The target was a laminin EGF-like domain-containing protein from Bilateria, represented by this sequence: MLRLLVACSCHPVGALGKMCNQTTGQCPCKDGVTGLTCNRCAKGYQQSKSPIAPCISKAMFRVGEPKKNS

The starting antibody Fv, with heavy (HC) and light (LC) chains each numbered sequentially, was: VH: DVKLQESGGGLVQPGGSLKLSCAASGFTFSEHSFSWVRQTPEKRLEWVAYINKDGDIKYYPDTVKGRFTISRDNAKNTLYLQMNSLKEDTAMYYCARELYFLSDEDNTEVWGAGTTVTVSS VL: DIQMTQSPSSLSASLGGKVTITCKASQDIILSLAWYQHKPGKGPRLLIHYASILEPGIPSRFSGSGSGRDYSFSISNLEPEDIATYYCLQRGIPDTFGGGTKLEIK

Modelled complex:
């Protein structure tokens, strides 16, 4: 049985840690973060200026604009 | 070479209007969020507008809300600031590309050199 | 809105020296603070974000620290290129700048 060591490329800001799934290479991502290495925001999220919460829900931002519906 | 260049500043009367442009080059414009920031004659810096990469979120402080409109044209790699009902708005206006933490490439904050707006009778 | 009080408004110091600039927030801003350098004829330059994280390419003689409402920025081994105005910025909705500190070198 070969011992396989998967080199993890987890994003230092987007991932929760440096360890990834040894079979898939998937890194554990912060809330709203996606990607194998946690290097982008998930659908419905946008980047923030905080490295602790790097992606935040777009719904939370739209409160600060006048409503353009109706 | 990442670059932002503002234009469209000038002298305008109180109550007048002006539209600023910010031409971008050297990066993928459509993947970034942008802001406008101004420096007053008293050397204070004030944020005045924000737009996200998709253009569906815009944000303004109360001092300019209802008078200023930020917009973007991704086909032209250009950011705009429409300024109406001008009053105490004399300043140097800067456009800025927002910091993008998740990119390993080109994730730095970038600013233009600014364009001057003078509101005077 | 959060108010940022930056001190002092101006400084004069010698080459090779050290200066410290402070910013106090009206409430806890949880490290959401940046430091900028601004020179005439140029746009502001981000030096430090999240209170203490140095931007790529910024010399290590620049530093930031603090927590809660109280934040500090220091420049050691002052060089002629450090002549500028420095600003703190609380990152929020809205962003709020400190009043600025003009640094001169004798």
């Amino acid at each position: 049985m070969l011992r396989l060591l998967v080199a993890c490329s987890c994003h230092p800001v987007g991932a929760l840690g440096k360890m990834c799934n040894q079979t898939t290479g998937q890194c554990p991502c912060k809330d709203g973060v996606t990607g194998l290495t946690c290097n982008r925001c998930a659908k419905g999220y946008q980047q923030s200026k905080s490295p602790i919460a790097p992606c935040i829900s777009k719904a939370m931002f739209r409160v600060g604009e006048p409503k353009k519906n109706s | 070479d990442v670059k932002l260049q503002e234009s469209g500043g000038g002298l305008v009367q109180p109550g007048g209007s002006l539209k600023l442009s910010c031409a971008a080059s050297g990066f993928t414009f459509s993947e970034h969020s942008f802001s406008w920031v101004r420096q007053t004659p008293e050397k204070r810096l004030e944020w005045v507008a924000y737009i996200n990469k998709d253009g569906d979120i815009k944000y303004y402080p109360d001092t300019v809300k209802g008078r200023f409109t930020i917009s973007r044209d991704n086909a032209k790699n250009t950011l705009y600031l429409q300024m109406n009902s001008l009053k105490e708005d004399t300043a140097m206006y800067y456009c800025a590309r927002e910091l993008y933490f998740l990119s390993d490439e080109d994730n730095t904050e970038v600013w233009g050199a600014g364009t001057t707006v003078t509101v005077s009778s | 809105d959060i108010q940022m009080t930056q001190s002092p408004s101006s400084l004069s110091a010698s080459l090779g020296g050290k200066v410290t600039i402070t910013c106090k927030a009206s409430q806890d801003i949880i490290l959401s603070l940046a430091w900028y350098q601004h020179k005439p004829g140029k746009g502001p330059r981000l030096l430090i974000h999240y209170a203490s994280i140095l931007e790529p390419g910024i010399p290590s003689r620049f530093s930031g620290s603090g927590s809660g409402r109280d934040y500090s920025f220091s420049i050691s081994n002052l060089e002629p290129e450090d002549i500028a105005t420095y600003y703190c910025l609380q990152r929020g909705i809205p962003d709020t700048f400190g009043g600025g500190t003009k640094l001169e070198i004798k």

Every structure and binding effect described here, however plausible, was computed rather than measured.

The first candidate put threonine in place of HC Phe101 and tryptophan in place of HC Leu102. The phenylalanine had rested against target Val13, Lys49, Ser50 and Pro51. The leucine had nestled among target Val13, Val33, Asn39, Arg40 and Pro54, its backbone hydrogen-bonded to His11. The calculation disfavored the pair. No reliable binding pose emerged, so neither change could be singled out.

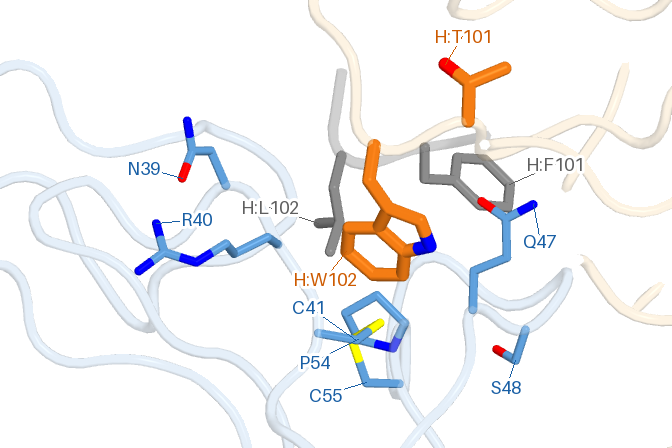
Threonine at HC 101 and tryptophan at HC 102 are laid onto the earlier pose near target Asn39, Arg40 and Pro54, with old side chains gray, new ones orange and target residues blue. Only one of the repeated predictions is pictured each time, with dashes for its possible hydrogen bonds; the text goes by what most predictions agree on, which may be fewer bonds.

Next came threonine in place of HC Tyr100, which had leaned on target Gln47. Predicted affinity held about level, and the starting design remained the current lead. Threonine still reached Gln47, suggesting that this contact needed no ring. The backbone of HC Leu102 switched its hydrogen bond from target His11 to Gln47.

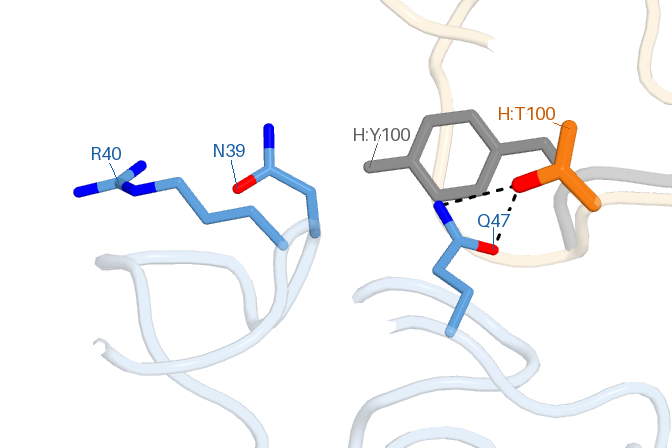
Threonine replaces HC Tyr100 near target Asn39, Arg40 and Gln47.

Histidine was then tried in place of the same HC Tyr100, beside target Gln47. This candidate ranked about even with the current lead and was set aside. Histidine kept the contact and added a hydrogen bond to Gln47, while HC Leu102 made the same backbone switch. The added bond may only have repaid the cost of shedding water.

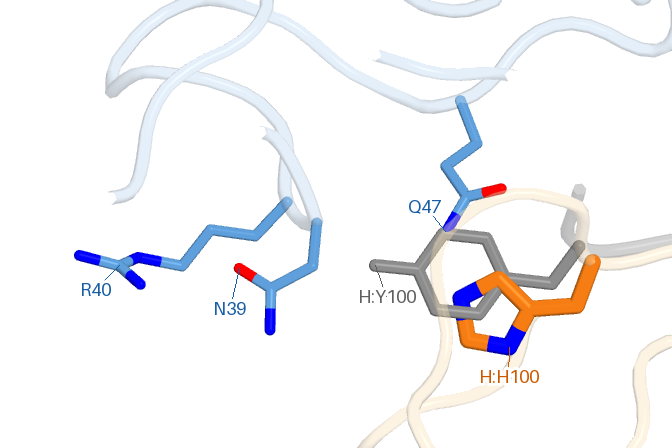
Histidine replaces HC Tyr100 near target Asn39, Arg40 and Gln47.

Another candidate combined leucine in place of HC Ile57 with serine in place of HC Leu102. The isoleucine had lain along the target's helical Lys58, Phe61 and Arg62, while Leu102 had occupied the patch around target Val13 and Pro54. Predicted affinity fell. The complex could not be modelled with confidence, though losing a well-packed leucine to a small polar residue was one plausible cause.

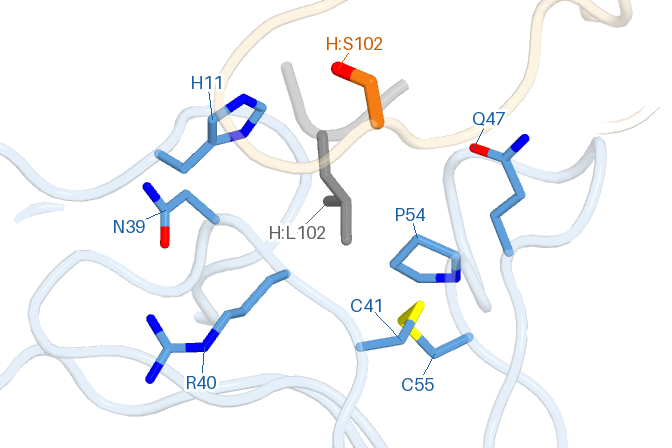
Serine in place of HC Leu102 is laid onto the earlier pose near target His11, Asn39, Arg40 and Pro54.

Threonine in place of HC Asn52 was paired with tryptophan in place of LC Arg91. The asparagine had hydrogen-bonded to target Gln46, and the arginine had lain against target Lys49. This candidate ranked worse than the starting design. Without a trustworthy pose, the contacts offered no explanation.

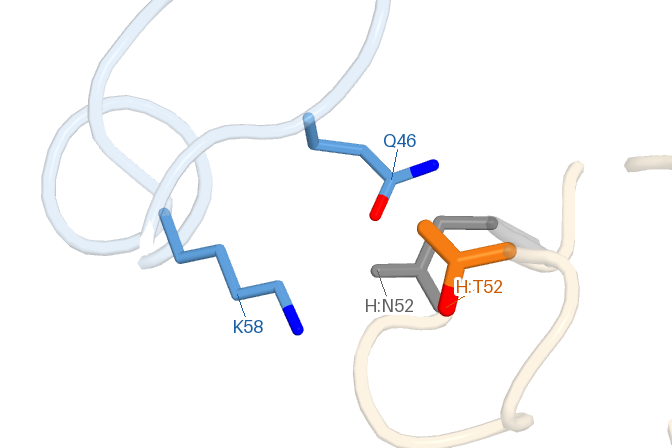
Threonine replaces HC Asn52 near target Gln46 and Lys58.

Then came leucine in place of LC Ile93, which had touched target Phe61. The calculation had no real preference, so isoleucine stayed. Leucine met the same ring, and the two similarly sized nonpolar side chains apparently served equally well.

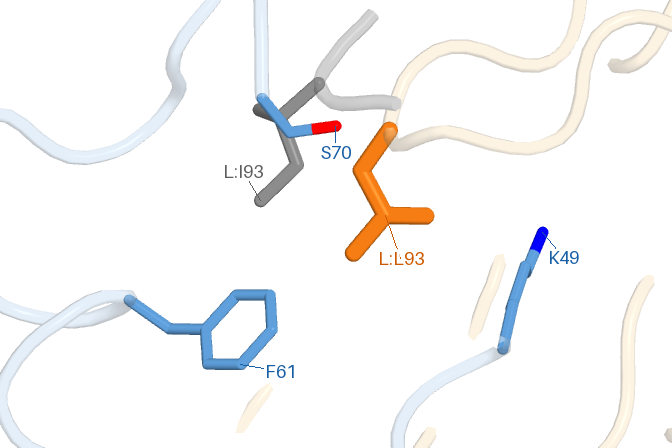
Leucine replaces LC Ile93 near target Lys49 and Phe61.

The following candidate put leucine in place of HC Phe101, whose ring had covered target Val13, Lys49, Ser50 and Pro51. The change was predicted to boost binding, making this the current lead. Leucine kept the same partners. Elsewhere, HC Asp56, Ile57 and Glu98 gained packing against target Lys58, Gln46 and Lys49, respectively, while LC Asp95 lost its salt bridge to Lys49. A less bulky hydrophobic side chain may have let the heavy chain settle closer.

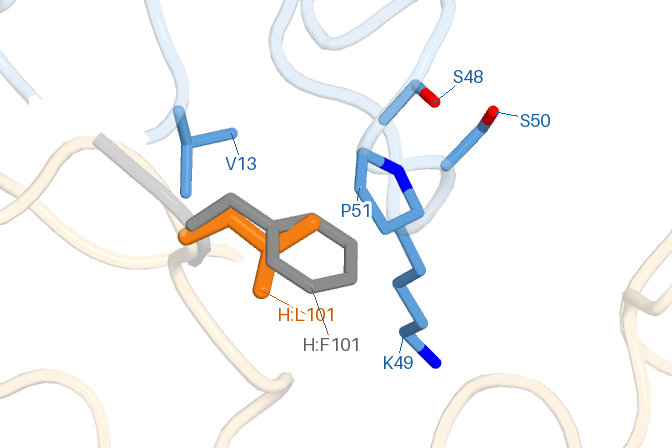
Leucine replaces HC Phe101 near target Val13, Lys49, Ser50 and Pro51.

On that background, tyrosine went in place of LC Arg91, whose positive charge had sat close to that of target Lys49. Predicted affinity rose, and the change was carried forward. Tyrosine lay against Lys49 and hydrogen-bonded to its backbone, while LC Tyr50 gained contact with target Ser50. Relief of charge repulsion and the new bond probably both contributed.

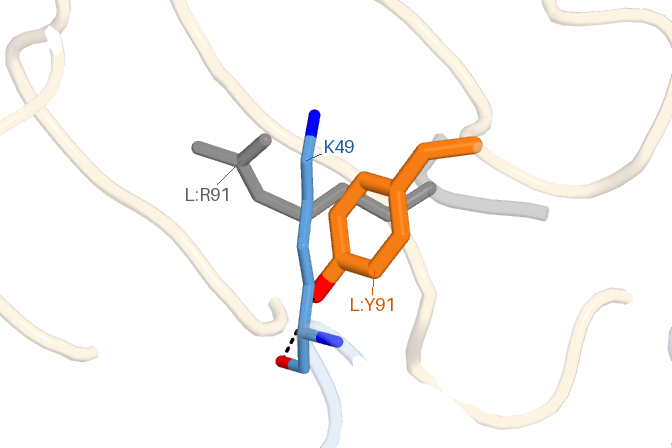
Tyrosine replaces LC Arg91 beside target Lys49.

Next was tryptophan in place of HC Glu109, which had only grazed target Lys49. The calculation strongly disfavored it. Tryptophan pressed against Lys49, and LC Asp95 regained its salt bridge there, but LC Tyr91 lost its bond to the lysine's backbone. The large ring may have shifted the lysine, and removing a nearby negative charge may have added to the cost.

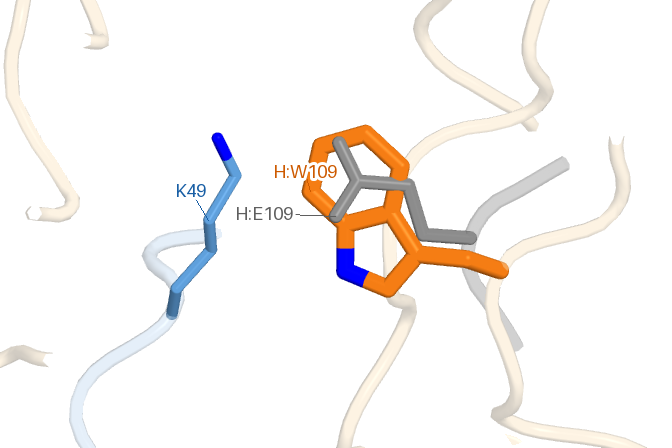
Tryptophan replaces HC Glu109 beside target Lys49.

Aspartate in place of HC Ser33 arrived together with proline in place of LC Ile93. The serine had scarcely reached target Gln47, and the isoleucine had rested on target Phe61. This candidate ranked better and became the current lead. Aspartate hydrogen-bonded to target Gln46 and Gln47, while proline kept the Phe61 contact. HC Tyr50 also gained contact with Phe61, and HC Asp56 and Ile57 with target Arg62. A carboxylate accepts hydrogen bonds well from glutamine, which offered a likely reason, but neither change was tested alone.

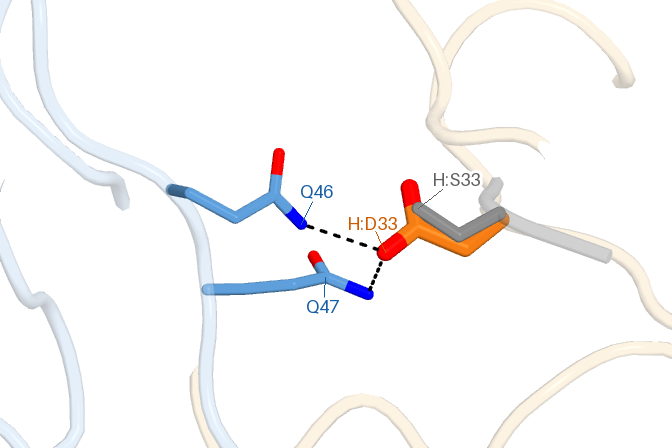
Aspartate replaces HC Ser33 beside target Gln46 and Gln47.

The next candidate had isoleucine in place of HC Leu101 and aspartate in place of LC Tyr50. The leucine had covered target Lys49, Ser50 and Pro51, and the tyrosine target Ser50, Pro51 and Ile52. Predicted affinity fell sharply. Isoleucine packed against only target Val13 and Lys49, aspartate against only Pro51, and the recently gained contacts with Phe61 and Arg62 disappeared. Uncovering the nonpolar Pro51 and Ile52 surface and setting a charge beside it probably hurt, though the two effects could not be separated.

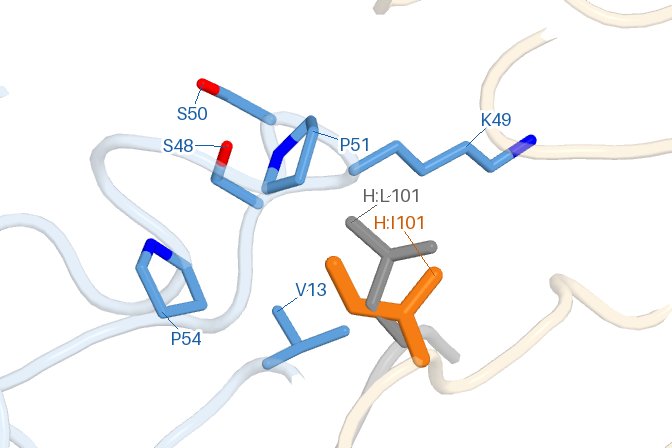
Isoleucine replaces HC Leu101 near target Val13, Lys49, Ser50 and Pro51.

Arginine in place of HC Tyr100 was then combined with phenylalanine back in place of HC Leu101. In the current lead, the tyrosine had touched target Gln47 and bonded to the backbone of Asn39, while the leucine had spanned target Lys49 to Pro51. The pair was predicted to diminish binding greatly. Arginine lost the bond and merely brushed Gln47. Phenylalanine made a backbone hydrogen bond to Gln47 but packed against Lys49 alone. That fitted the earlier preference for leucine, although arginine may have shared the blame.

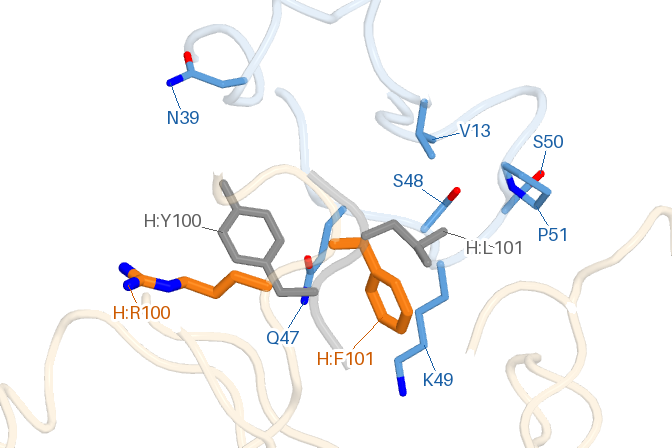
Arginine and phenylalanine replace HC Tyr100 and Leu101 near target Asn39, Gln47, Lys49 and Pro51.

Then came phenylalanine in place of HC Tyr50, which had hydrogen-bonded to target Gln46 and touched Phe61. The ranking hardly moved, and tyrosine was retained. Phenylalanine gave up both interactions, keeping just a glancing contact with Gln46, so they apparently contributed little on balance.

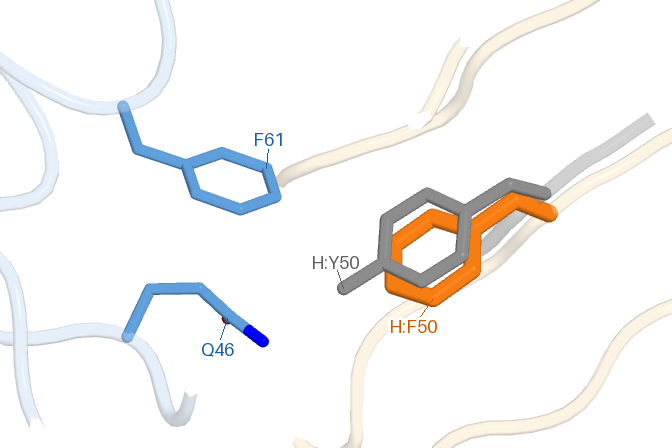
Phenylalanine replaces HC Tyr50 near target Gln46 and Phe61.

Threonine in place of HC Tyr100 was revisited, now that the tyrosine engaged both target Gln47 and the Asn39 backbone. Predicted affinity was essentially unchanged, and the current lead stood. Threonine lost the hydrogen bond and most of the Gln47 contact, suggesting that neither was essential.

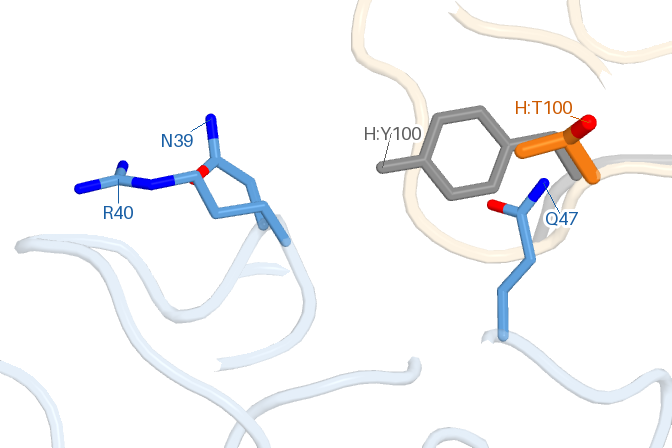
Threonine replaces HC Tyr100 of the current lead near target Asn39, Arg40 and Gln47.

Tyrosine in place of HC His32 was coupled with phenylalanine in place of HC Tyr59. The histidine had made no consistent target contact, whereas Tyr59 had touched target Phe61 and Glu65 and bonded to the backbone of Phe61 and Arg62. The calculation favored this candidate, and both changes were kept. HC Phe59 traded those bonds for packing against Phe61 and Arg62, and HC Tyr32 only skimmed target Gln47. The backbone of HC Glu31 gained a bond to Gln47, and HC Leu99 met target Lys49, though some other contacts were lost. Either a better-seated ring or a small loop shift could have been responsible.

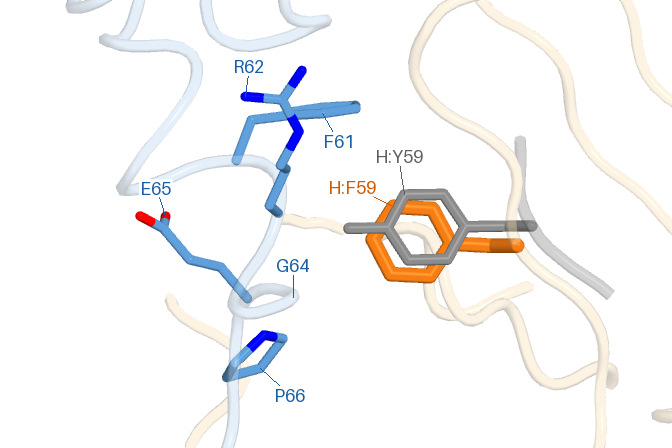
Phenylalanine replaces HC Tyr59 near target Phe61, Arg62 and Glu65.

That candidate was the best overall and ranked far better than the start, with a confidently predicted interface. It carried HC Tyr32, Asp33, Phe59 and Leu101, along with LC Tyr91 and Pro93.

Its sequence was: VH: DVKLQESGGGLVQPGGSLKLSCAASGFTFSEYDFSWVRQTPEKRLEWVAYINKDGDIKFYPDTVKGRFTISRDNAKNTLYLQMNSLKEDTAMYYCARELYLLSDEDNTEVWGAGTTVTVSS VL: DIQMTQSPSSLSASLGGKVTITCKASQDIILSLAWYQHKPGKGPRLLIHYASILEPGIPSRFSGSGSGRDYSFSISNLEPEDIATYYCLQYGPPDTFGGGTKLEIK

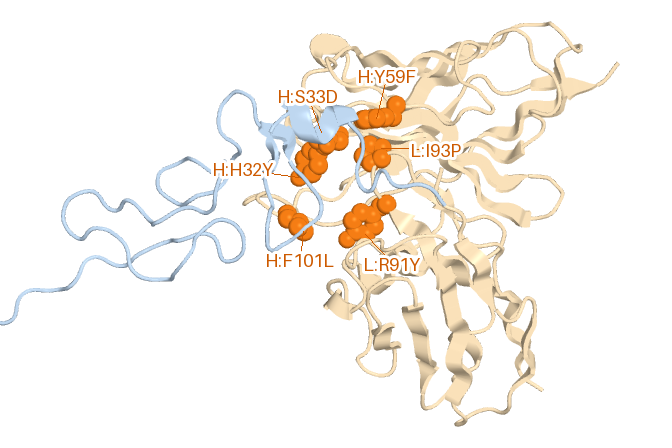
The whole final complex shows the target in pale blue and the binder in pale orange, with changed side chains as orange spheres.

In the end, the predictions favored nonpolar cover over the target stretch from Lys49 to Ile52, supplied by LC Tyr50 and by leucine rather than phenylalanine at HC 101. HC Leu102 filled the neighboring patch around target Val13 and Pro54. At target Lys49, they favored tyrosine over arginine at LC 91, with HC Glu98 providing a salt bridge. Target Gln46 and Gln47 were matched by hydrogen-bonding partners, including HC Asp33, Asn52 and the Glu31 backbone. On the target helix, Lys58 and Arg62 met the acidic HC Asp54 and Asp56, while Phe61 met the nonpolar HC Ile57, HC Phe59 and LC Pro93.

The calculations tolerated threonine or histidine at HC 100 and phenylalanine at HC 50, so an individual hydrogen bond was a poor guide to predicted affinity. They argued against a positive charge beside target Lys49 and against trading HC Glu109 for a bulky ring. Less certainly, because those changes came in pairs, they also disfavored replacing HC Asn52, HC Leu102 or LC Tyr50, or putting arginine at HC 100.